# Fitting a nanobody to a URI-domain endonuclease

This site asks a binder to cover greasy and charged surface at once. Aromatic and leucine side chains lie among glutamates, arginines and lysines, across strands, helices and loops, so a nonpolar group that suits one neighbor may deprive the next of a polar partner. The target is a predicted endonuclease containing a URI domain, from the FCB group, possibly represented here by a single domain. The binder is a 122-residue nanobody.

Target sequence: MESSYVYILTNKLHTVLYVGVTTSLSRRMKEHAAGQSAFTRRYNVHKLIYAEEYRDVRDAIAREKQIKSWSRKRKIGLIDSQNSLWKDLSDGFV

Starting nanobody: QVQLVESGGGSAQPGGSLRLSCAVSGSKAISNNMGWFRQAPGKQRELVARINSIFKRTNYADSVKGRFTISRDNGWNTVYLQSNSLKPEDSAVYYCNVIIPPPDGPSFESYWGQGTQVTVSS

Structure prediction before any mutation:
Amino acid sequence: MESSYVYILTNKLHTVLYVGVTTSLSRRMKEHAAGQSAFTRRYNVHKLIYAEEYRDVRDAIAREKQIKSWSRKRKIGLIDSQNSLWKDLSDGFV
Amino acid sequence: QVQLVESGGGSAQPGGSLRLSCAVSGSKAISNNMGWFRQAPGKQRELVARINSIFKRTNYADSVKGRFTISRDNGWNTVYLQSNSLKPEDSAVYYCNVIIPPPDGPSFESYWGQGTQVTVSS
């Protein structure tokens, strides 16, 4: 079955955090890089810095809502726990 | 809640093969960071292999490169270690490790299996 992903994007200066959910992380990252989302295009928010995987899309949606509700500091804490250098993780997709 | 069940250990002759399995249950999130560690008597636990399945990255200890392969099944709940060309120095208790996001909060939790013995005769 198809996995669901909760992900976090940022801009080059790390000043904006965007939280999203998708069933195809690689396709969604290509769409963001091509400017096919109004928000991420407007703010140049294209750098993938965090992701989680879920079997059930409902659990992924619930997690997305939960993370969106967090303060910026709490979101940064989550990112730093797994990607302290804030590397662009989309380079791992083919 | 989260349970890890290891299997596939046992005895082998030098040059032989064993396939270790670790089945993970009890989590809504799928771990994208799974690995195998080992510990021989009198030694510290050491990393053998680790896989990050979202980002398609693997990492191996130098002592096992080219001989061991880590993989994950299509169901995303079992991690494997295919251990080929076994040597007596590979004898150890092998432990499965997974890292899973917590349901609330930024701290990930690390879970370990009970261990499975691998013994390669000298």
């Amino acid at each position: 079955m198809e996995s669901s992903y909760v992900y976090i994007l940022t801009n080059k200066l790390h000043t904006v955090l965007y939280v999203g959910v998708t069933t195809s992380l690689s396709r969604r990252m290509k769409e963001h890089a091509a400017g096919q989302s109004a928000f991420t295009r407007r703010y140049n928010v294209h750098k993938l810095i965090y992701a989680e995987e879920y079997r059930d899309v409902r659990d992924a949606i619930a997690r997305e809502k939960q993370i969106k509700s967090w303060s910026r500091k709490r979101k940064i804490g989550l990112i730093d726990s797994q990607n302290s250098l804030w590397k662009d993780l989309s380079d791992g997709f083919v | 809640q989260v349970q890890l069940v290891e299997s596939g250990g046992g005895s082998a002759q030098p040059g032989g093969s064993l396939r270790l399995s670790c089945a993970v249950s009890g989590s809504k999130a799928i771990s994208n960071n799974m690995g195998w560690f080992r510990q021989a008597p009198g030694k510290q636990r050491e990393l053998v292999a680790r896989i990050n399945s979202i980002f398609k990255r693997t990492n191996y200890a130098d002592s096992v490169k080219g001989r061991f392969t880590i993989s994950r099944d299509n169901g995303w709940n079992t991690v494997y270690l295919q251990s080929n060309s076994l040597k007596p120095e590979d004898s150890a208790v092998y432990y499965c490790n997974v890292i899973i996001p917590p349901p609330d909060g930024p701290s990930f939790e690390s879970y370990w299996g009970q261990g499975t013995q691998v013994t390669v005769s000298s």

All structures and effects here come from a structural model: they are plausible predictions that no experiment has checked. Numbering is sequential along each chain and follows no antibody scheme.

Initially, binder CDR1 runs beside target Glu53 to Arg55, CDR2 covers the strand surface near target Ala51 and Leu89, and CDR3 reaches the helices bearing target Arg63 and Leu78. Each mutant is built on the baseline, the best design so far, and replaces it only by improving on it. Mutations are always in the binder.

## Phe55 to Glu and Pro102 to Tyr

This mutant is expected to be a much stronger binder than the starting design, and becomes the baseline. In CDR2, Glu55 keeps the phenylalanine's contact with target Leu89 but gives up Phe93. In CDR3, Tyr102 only grazes target Arg63, to which the proline backbone was hydrogen bonded. Binder Ile54 shifts from target Glu52 and Glu53 toward Leu89, and binder Lys28 gains target Tyr54. Better nonpolar surroundings for the isoleucine may help, but neither mutation can be credited alone.

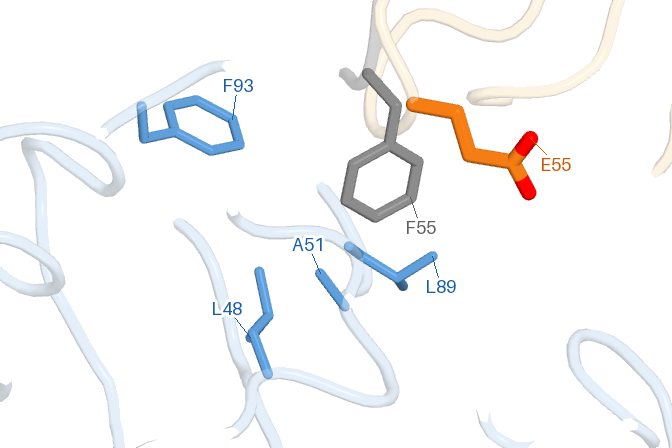
Phe55 to Glu near target Leu48, Ala51, Leu89 and Phe93, with the old side chain gray, the new one orange and target residues blue. Throughout, dashed lines are the polar contacts of just the one model drawn; only those that persist from model to model count as bonds in the text.

## Ile54 to Tyr and Phe108 to Ser

The pair is expected to reduce affinity sharply. Ile54 in CDR2 nestles against target Tyr5, Ala51 and Leu89; tyrosine keeps only Ala51 and adds Phe93. In CDR3, Ser108 hydrogen bonds to target Ser81 and Gln82 but abandons the phenylalanine's contacts with Tyr50 and Leu78. The new polar bonds apparently cannot offset the nonpolar contact lost in both loops.

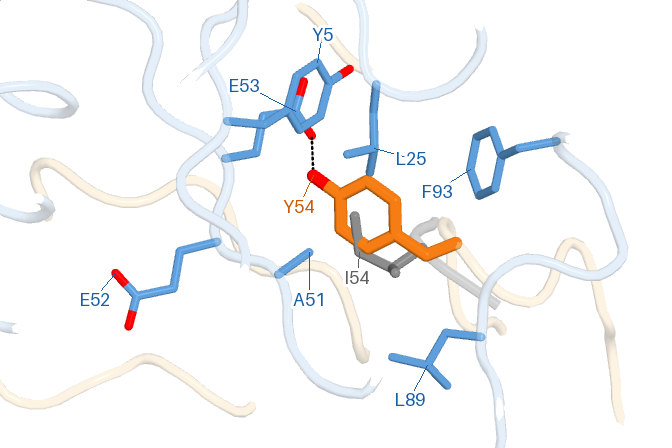
Ile54 to Tyr among target Tyr5, Ala51, Leu89 and Phe93.

## Lys28 to Arg and Ile30 to Thr

A much weaker binder is expected from these CDR1 mutations. Arg28 preserves the salt bridge to target Asp59 but leaves Tyr54. Thr30 keeps the backbone pairing with target Glu53 and adds hydrogen bonds to that residue, while losing the isoleucine's contacts with Tyr54 and Arg55. Uncovering the target tyrosine may cost more than bonds that water could also supply are worth.

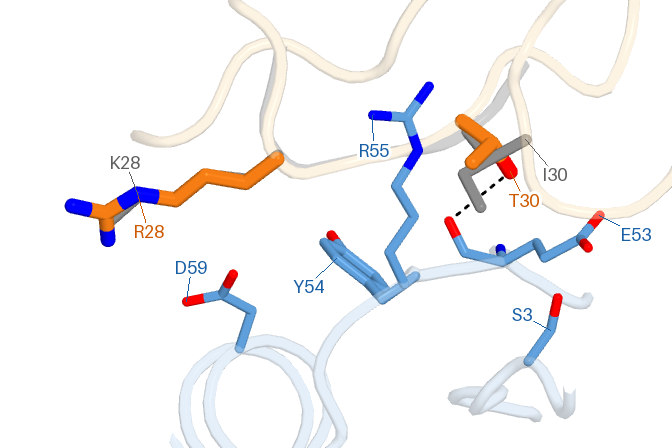
Ile30 to Thr and Lys28 to Arg beside target Glu53, Tyr54, Arg55 and Asp59.

## Ile54 to Val and Phe108 to Gln

Expected affinity is about unchanged, so the baseline stays. Val54 retains target Ala51 and Leu89 but no longer reaches Tyr5. Gln108 exchanges the ring's contacts for hydrogen bonds to target Tyr50 and Ser81. Both mutations may be harmless, or their effects may cancel.

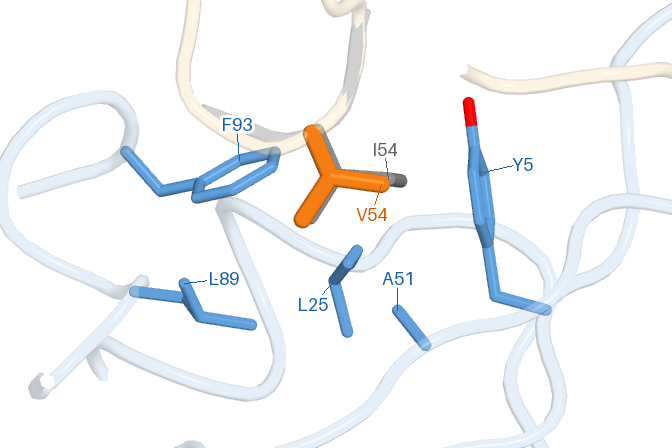
Ile54 to Val near target Tyr5, Ala51 and Leu89.

## Ala29 to Ile and Pro106 to Tyr

Together these are expected to reduce affinity greatly. In CDR1, Ile29 touches target Tyr54 as alanine did, but binder Lys28 loses that ring. In CDR3, Pro106 rests on target Trp70, Arg74 and Leu78, whereas tyrosine trades Trp70 for Gly77. Crowding at either position could explain the result, as could the loss of proline's backbone rigidity.

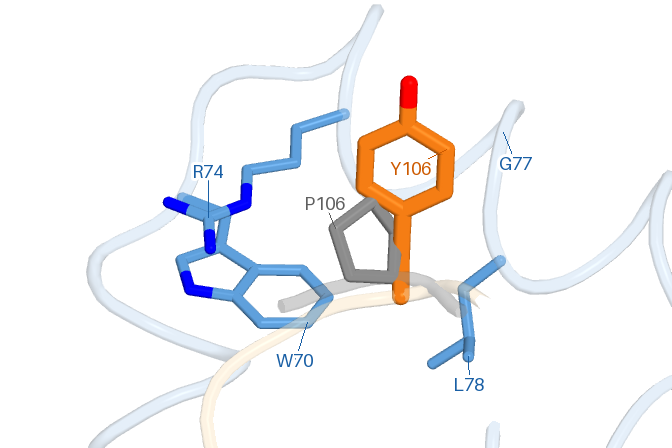
Pro106 to Tyr against target Trp70, Arg74, Gly77 and Leu78.

## Lys28 to Ser and Glu55 to Phe

This mutant is expected to be a far weaker binder. Ser28 is short and uncharged, forfeiting both the salt bridge to target Asp59 and the firm contact with Tyr54. Phe55 spreads over target Leu48, Leu89 and Phe93, but binder Ile54 slips off Leu89 and back toward the target's glutamates. Either change could contribute.

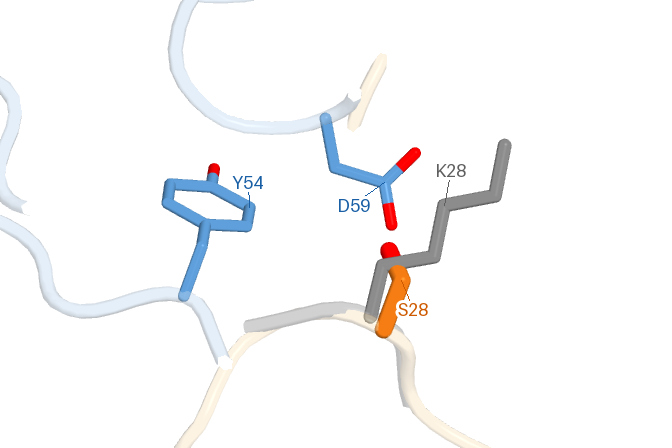
Lys28 to Ser beside target Tyr54 and Asp59.

## Gly105 to Leu and Phe108 to Gln

These CDR3 mutations are expected to enhance affinity, and both enter the baseline. Gln108 hydrogen bonds to target Tyr50 and stays against Gln82, releasing Leu78. Like glycine, Leu105 only brushes target Arg63, Trp70 and Arg74. Elsewhere, binder Glu55 gains a salt bridge to target Lys87. Glutamine brought no net gain alongside Val54, so leucine may matter here, perhaps by restricting the loop; its own contacts offer little explanation.

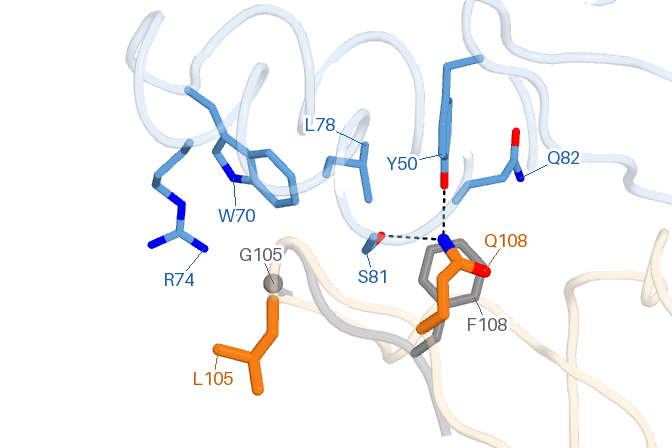
Phe108 to Gln and Gly105 to Leu near target Tyr50, Trp70, Arg74, Leu78 and Gln82.

## Glu55 to Phe and Leu105 to Ser

The expectation here is a weaker binder. Phe55 gains target Leu48 and Phe93 but forfeits the bridge to Lys87. Binder Ile54 again leaves target Leu89, and binder Lys56 loses target Phe93. Ser105 remains peripheral. The phenylalanine seems to win its contacts at its neighbors' expense.

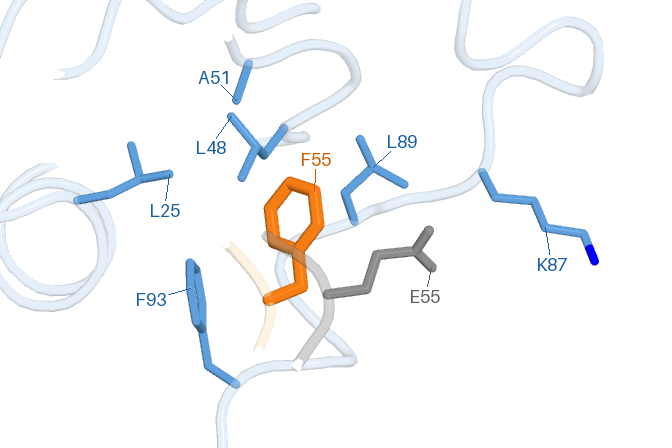
Glu55 to Phe near target Leu48, Lys87, Leu89 and Phe93.

## Ile54 to Tyr and Ser107 to Tyr

Affinity is expected to fall. Tyr54 hydrogen bonds to the backbone of target Ala51 and touches Phe93, but surrenders Tyr5, Leu25 and Leu89. Binder Glu55 also loses target Lys87 and Leu89. In CDR3, Tyr107 skims target Leu78 and Ser81 as serine did. Both mutants with tyrosine at 54 fare poorly, suggesting that this patch prefers a compact aliphatic group.

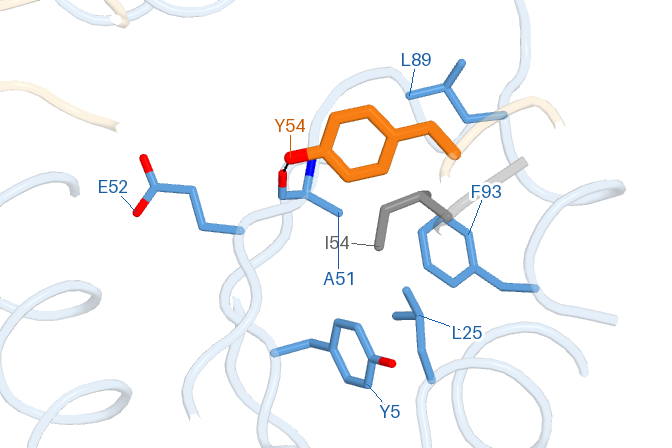
Ile54 to Tyr among target Tyr5, Leu25, Ala51, Leu89 and Phe93.

## Arg57 to Tyr and Pro101 to Ala

A large reduction in affinity is expected. Tyr57 in CDR2 removes a positive charge close to target Lys87, which ought to help, but finds no stable partner. Ala101 touches target Glu52 as proline did, while binder Pro106 loses target Leu78. These modest contact changes do not explain the size of the loss; a more flexible CDR3 is one possibility.

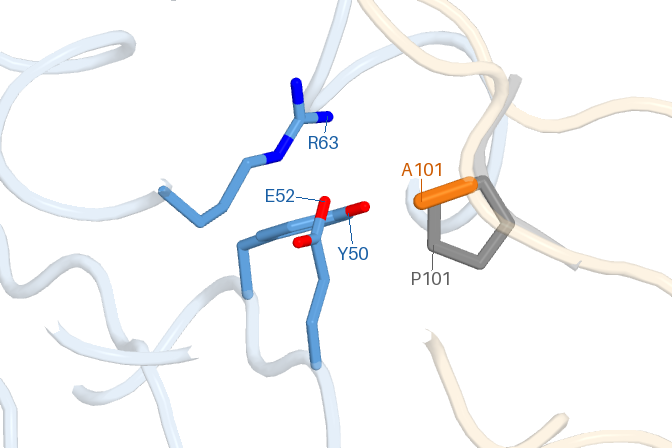
Pro101 to Ala near target Tyr50, Glu52 and Arg63.

## Lys28 to Ala and Ala29 to Pro

This combination is expected to be a much weaker binder. The model cannot place the new residues reliably, so their contacts are unknown. Alanine cannot reproduce the lysine's salt bridge to target Asp59, and proline may distort CDR1 where Ala29 meets target Tyr54.

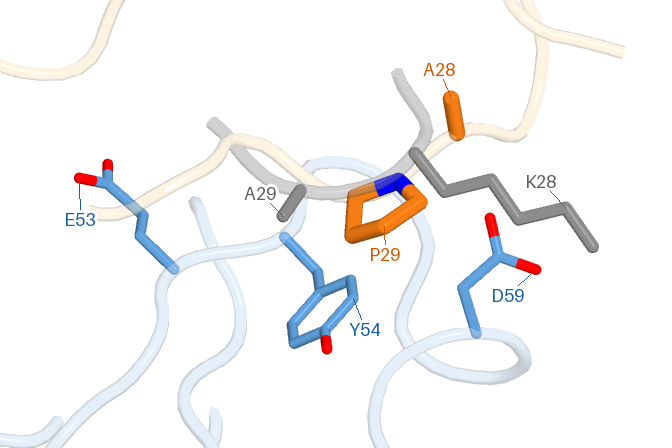
Lys28 to Ala and Ala29 to Pro, with target Glu53, Tyr54 and Asp59.

## Glu55 to Tyr and Leu105 to Met

The two mutations are expected to reduce affinity. Tyr55 keeps target Leu89 and swaps the Lys87 salt bridge for a hydrogen bond to Asn83, while binder Lys56 loses target Phe93. Met105 makes only glancing contact with target Trp70 and Arg74. Again a ring at 55 seems to unsettle CDR2, although methionine may share the cost.

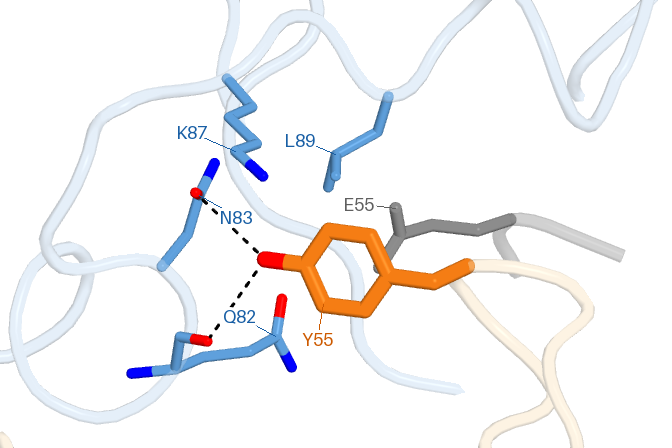
Glu55 to Tyr near target Gln82, Asn83, Lys87 and Leu89.

## Ser53 to Ala and Leu105 to Ile

The result is expected to be a weaker binder. In CDR2, Ala53 loses the serine's faint contact with target Glu53. Ile105, like leucine, stays at the fringe of target Trp70 and Arg74. The contacts explain little, though removing a hydroxyl or moving a branch toward the backbone could alter loop shape.

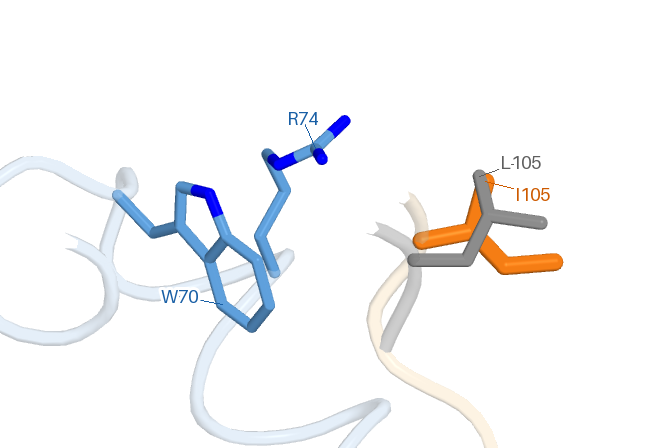
Leu105 to Ile beside target Trp70 and Arg74.

## Lys28 to Arg and Ser107 to Ala

No appreciable change in affinity is expected, and the baseline stands. Arg28 keeps the bridge to target Asp59 and, this time, the contact with Tyr54. Ala107 remains marginal near target Leu78 and Ser81. Arginine thus appears tolerable, which points to Ile30 to Thr as the likelier cause of the earlier CDR1 pair's large loss.

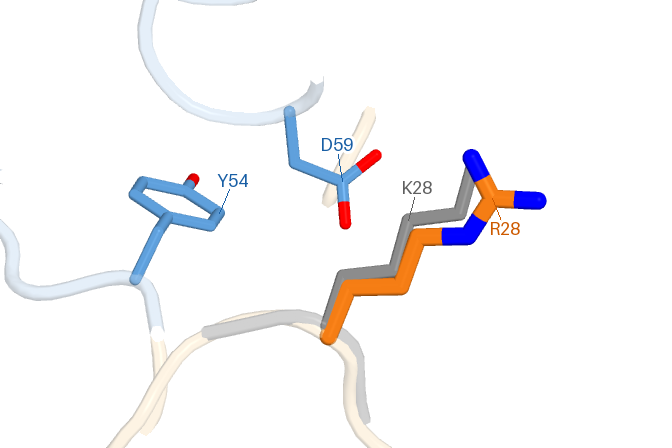
Lys28 to Arg beside target Tyr54 and Asp59.

## Glu55 to Leu and Gln108 to Phe

This more hydrophobic mutant is expected to be a weaker binder. Leu55 holds target Leu89 but cannot pair with Lys87, and binder Lys56 loses target Phe93. Phe108 lies against target Tyr50 and Gln82 without the glutamine's hydrogen bond. Both positions border polar groups, which probably makes nonpolar replacements a poor trade.

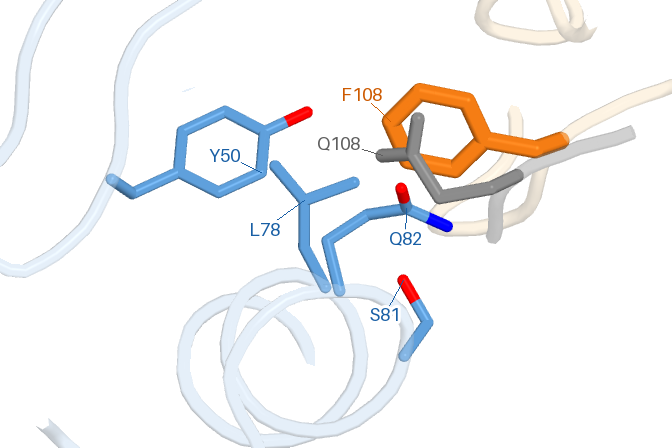
Gln108 to Phe near target Tyr50, Leu78, Ser81 and Gln82.

## Ser53 to Thr and Tyr102 to Val

Enhanced affinity is expected, and the baseline takes both mutations. Thr53 and Val102 touch target Glu53 and Arg63, respectively, as lightly as their predecessors. The visible gain is a hydrogen bond from binder Asn32 to the backbone of target Glu53. Both new residues are beta-branched and may steady their loops, but their contributions cannot be separated.

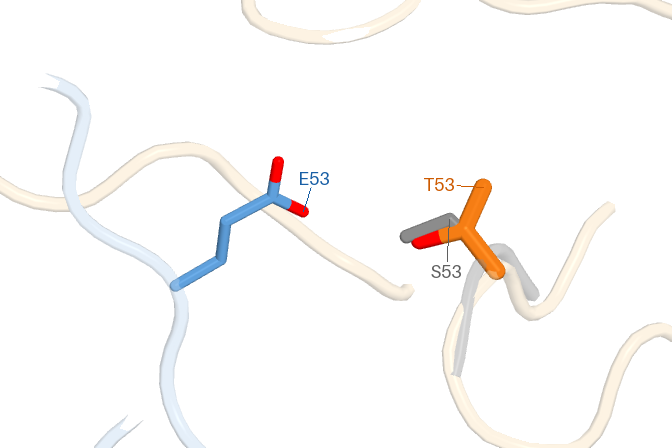
Ser53 to Thr next to target Glu53.

## Asp104 to Ser and Leu105 to Tyr

This CDR3 pair is expected to leave affinity much the same and is not kept. Ser104 loses the aspartate's hydrogen bond to target Gln66 and its backbone bond to Arg74, while Tyr105 merely brushes Trp70. A new backbone hydrogen bond between binder Pro106 and target Leu78 may compensate.

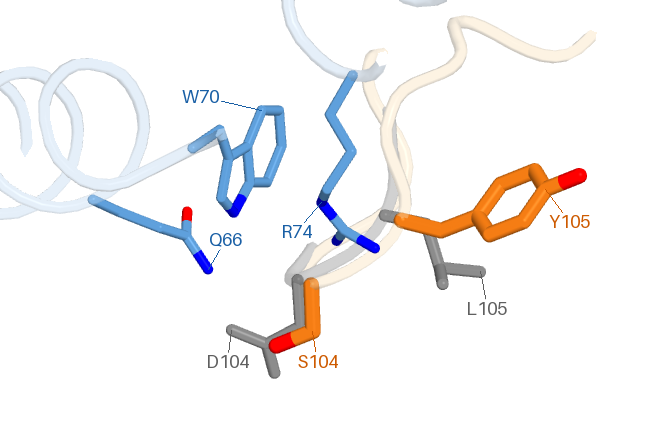
Asp104 to Ser and Leu105 to Tyr near target Gln66, Trp70 and Arg74.

## Ala29 to Ile and Pro106 to Leu

A far weaker binder is expected. Ile29 still meets target Tyr54, while Leu106 keeps target Trp70 and Arg74 but trades Leu78 for Gly77. Binder Asn32 and Gln108 lose their hydrogen bonds to the target's Glu53 backbone and Tyr50, respectively. Both mutants that replace Pro106 also carry Ile29, so the cost could lie in either loop.

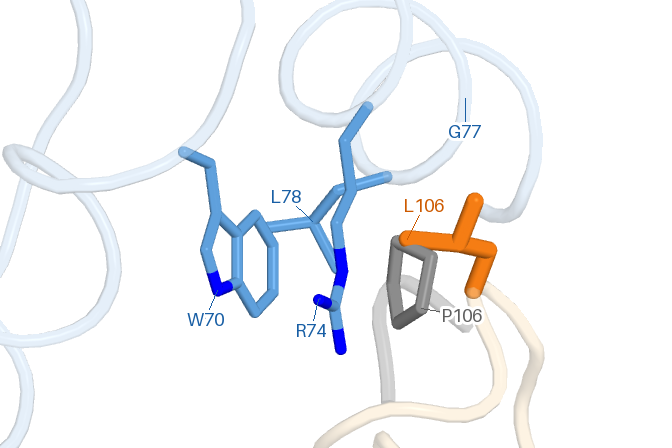
Pro106 to Leu against target Trp70, Arg74, Gly77 and Leu78.

## Glu55 to Gln and Asp104 to Glu

Affinity is expected to hold roughly steady, so the baseline remains. Gln55 keeps target Leu89 without the Lys87 salt bridge. Glu104 retains the backbone bond to target Arg74 but loses Gln66, and binder Pro106 again gains a backbone bond to target Leu78. Unless the effects cancel, polarity matters more than charge at position 55.

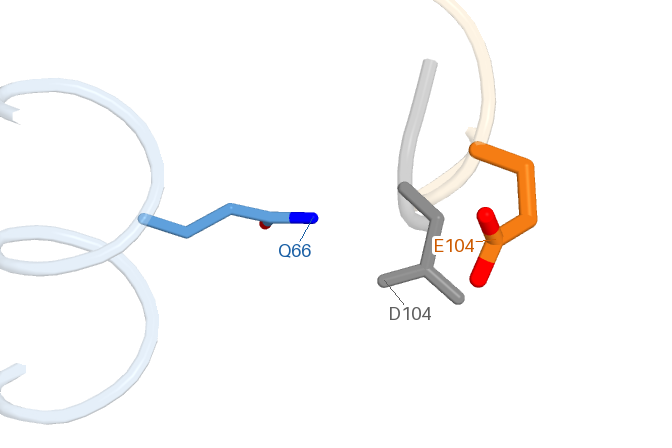
Asp104 to Glu beside target Gln66.

## The resulting design

The best design carries Ser53 to Thr, Phe55 to Glu, Pro102 to Val, Gly105 to Leu and Phe108 to Gln. It is expected to be a much stronger binder than the starting nanobody, and its interface is modelled with confidence.

Final nanobody: QVQLVESGGGSAQPGGSLRLSCAVSGSKAISNNMGWFRQAPGKQRELVARINTIEKRTNYADSVKGRFTISRDNGWNTVYLQSNSLKPEDSAVYYCNVIIPVPDLPSQESYWGQGTQVTVSS

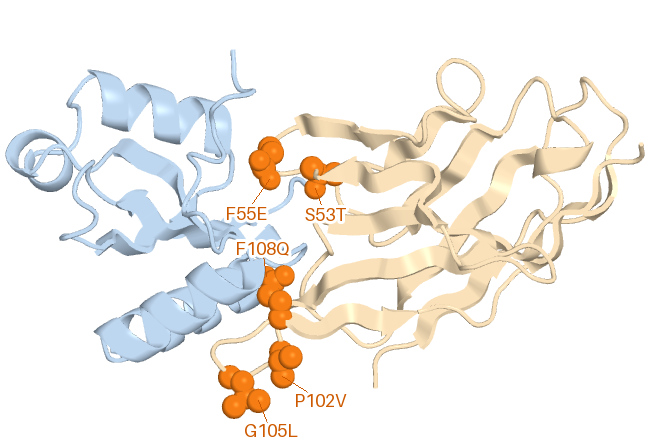
The final complex, with the target pale blue, the binder pale orange and side chains that differ from the start as orange spheres.

## What this target wants from a binder

These preferences are inferred from paired mutations. In CDR1, the predictions favor lysine or arginine at 28 to pair with target Asp59 and cover Tyr54, a small alanine at 29, and isoleucine at 30, whose backbone bonds to target Glu53. That glutamate also engages binder Asn32 and framework Arg72, while framework Gly75 and Trp76 meet target Arg55.

In CDR2, they favor threonine at 53, isoleucine or valine at 54 against target Ala51 and Leu89, and glutamate or glutamine at 55 near target Lys87.

In CDR3, they favor keeping Pro101 by target Glu52 and Pro106 against target Trp70, Arg74 and Leu78, with glutamine at 108 bonding to target Tyr50. Val102 and Leu105 belong to improved mutants despite little direct contact, and position 104 appears tolerant of other polar residues.

The predictions argue against short, uncharged side chains at 28, isoleucine or proline at 29, threonine at 30, tyrosine at 54, aromatic or greasy residues at 55, and replacing either of those CDR3 prolines. A new hydrogen bond or a larger ring seldom seems worthwhile here if it displaces a neighbor's existing contact.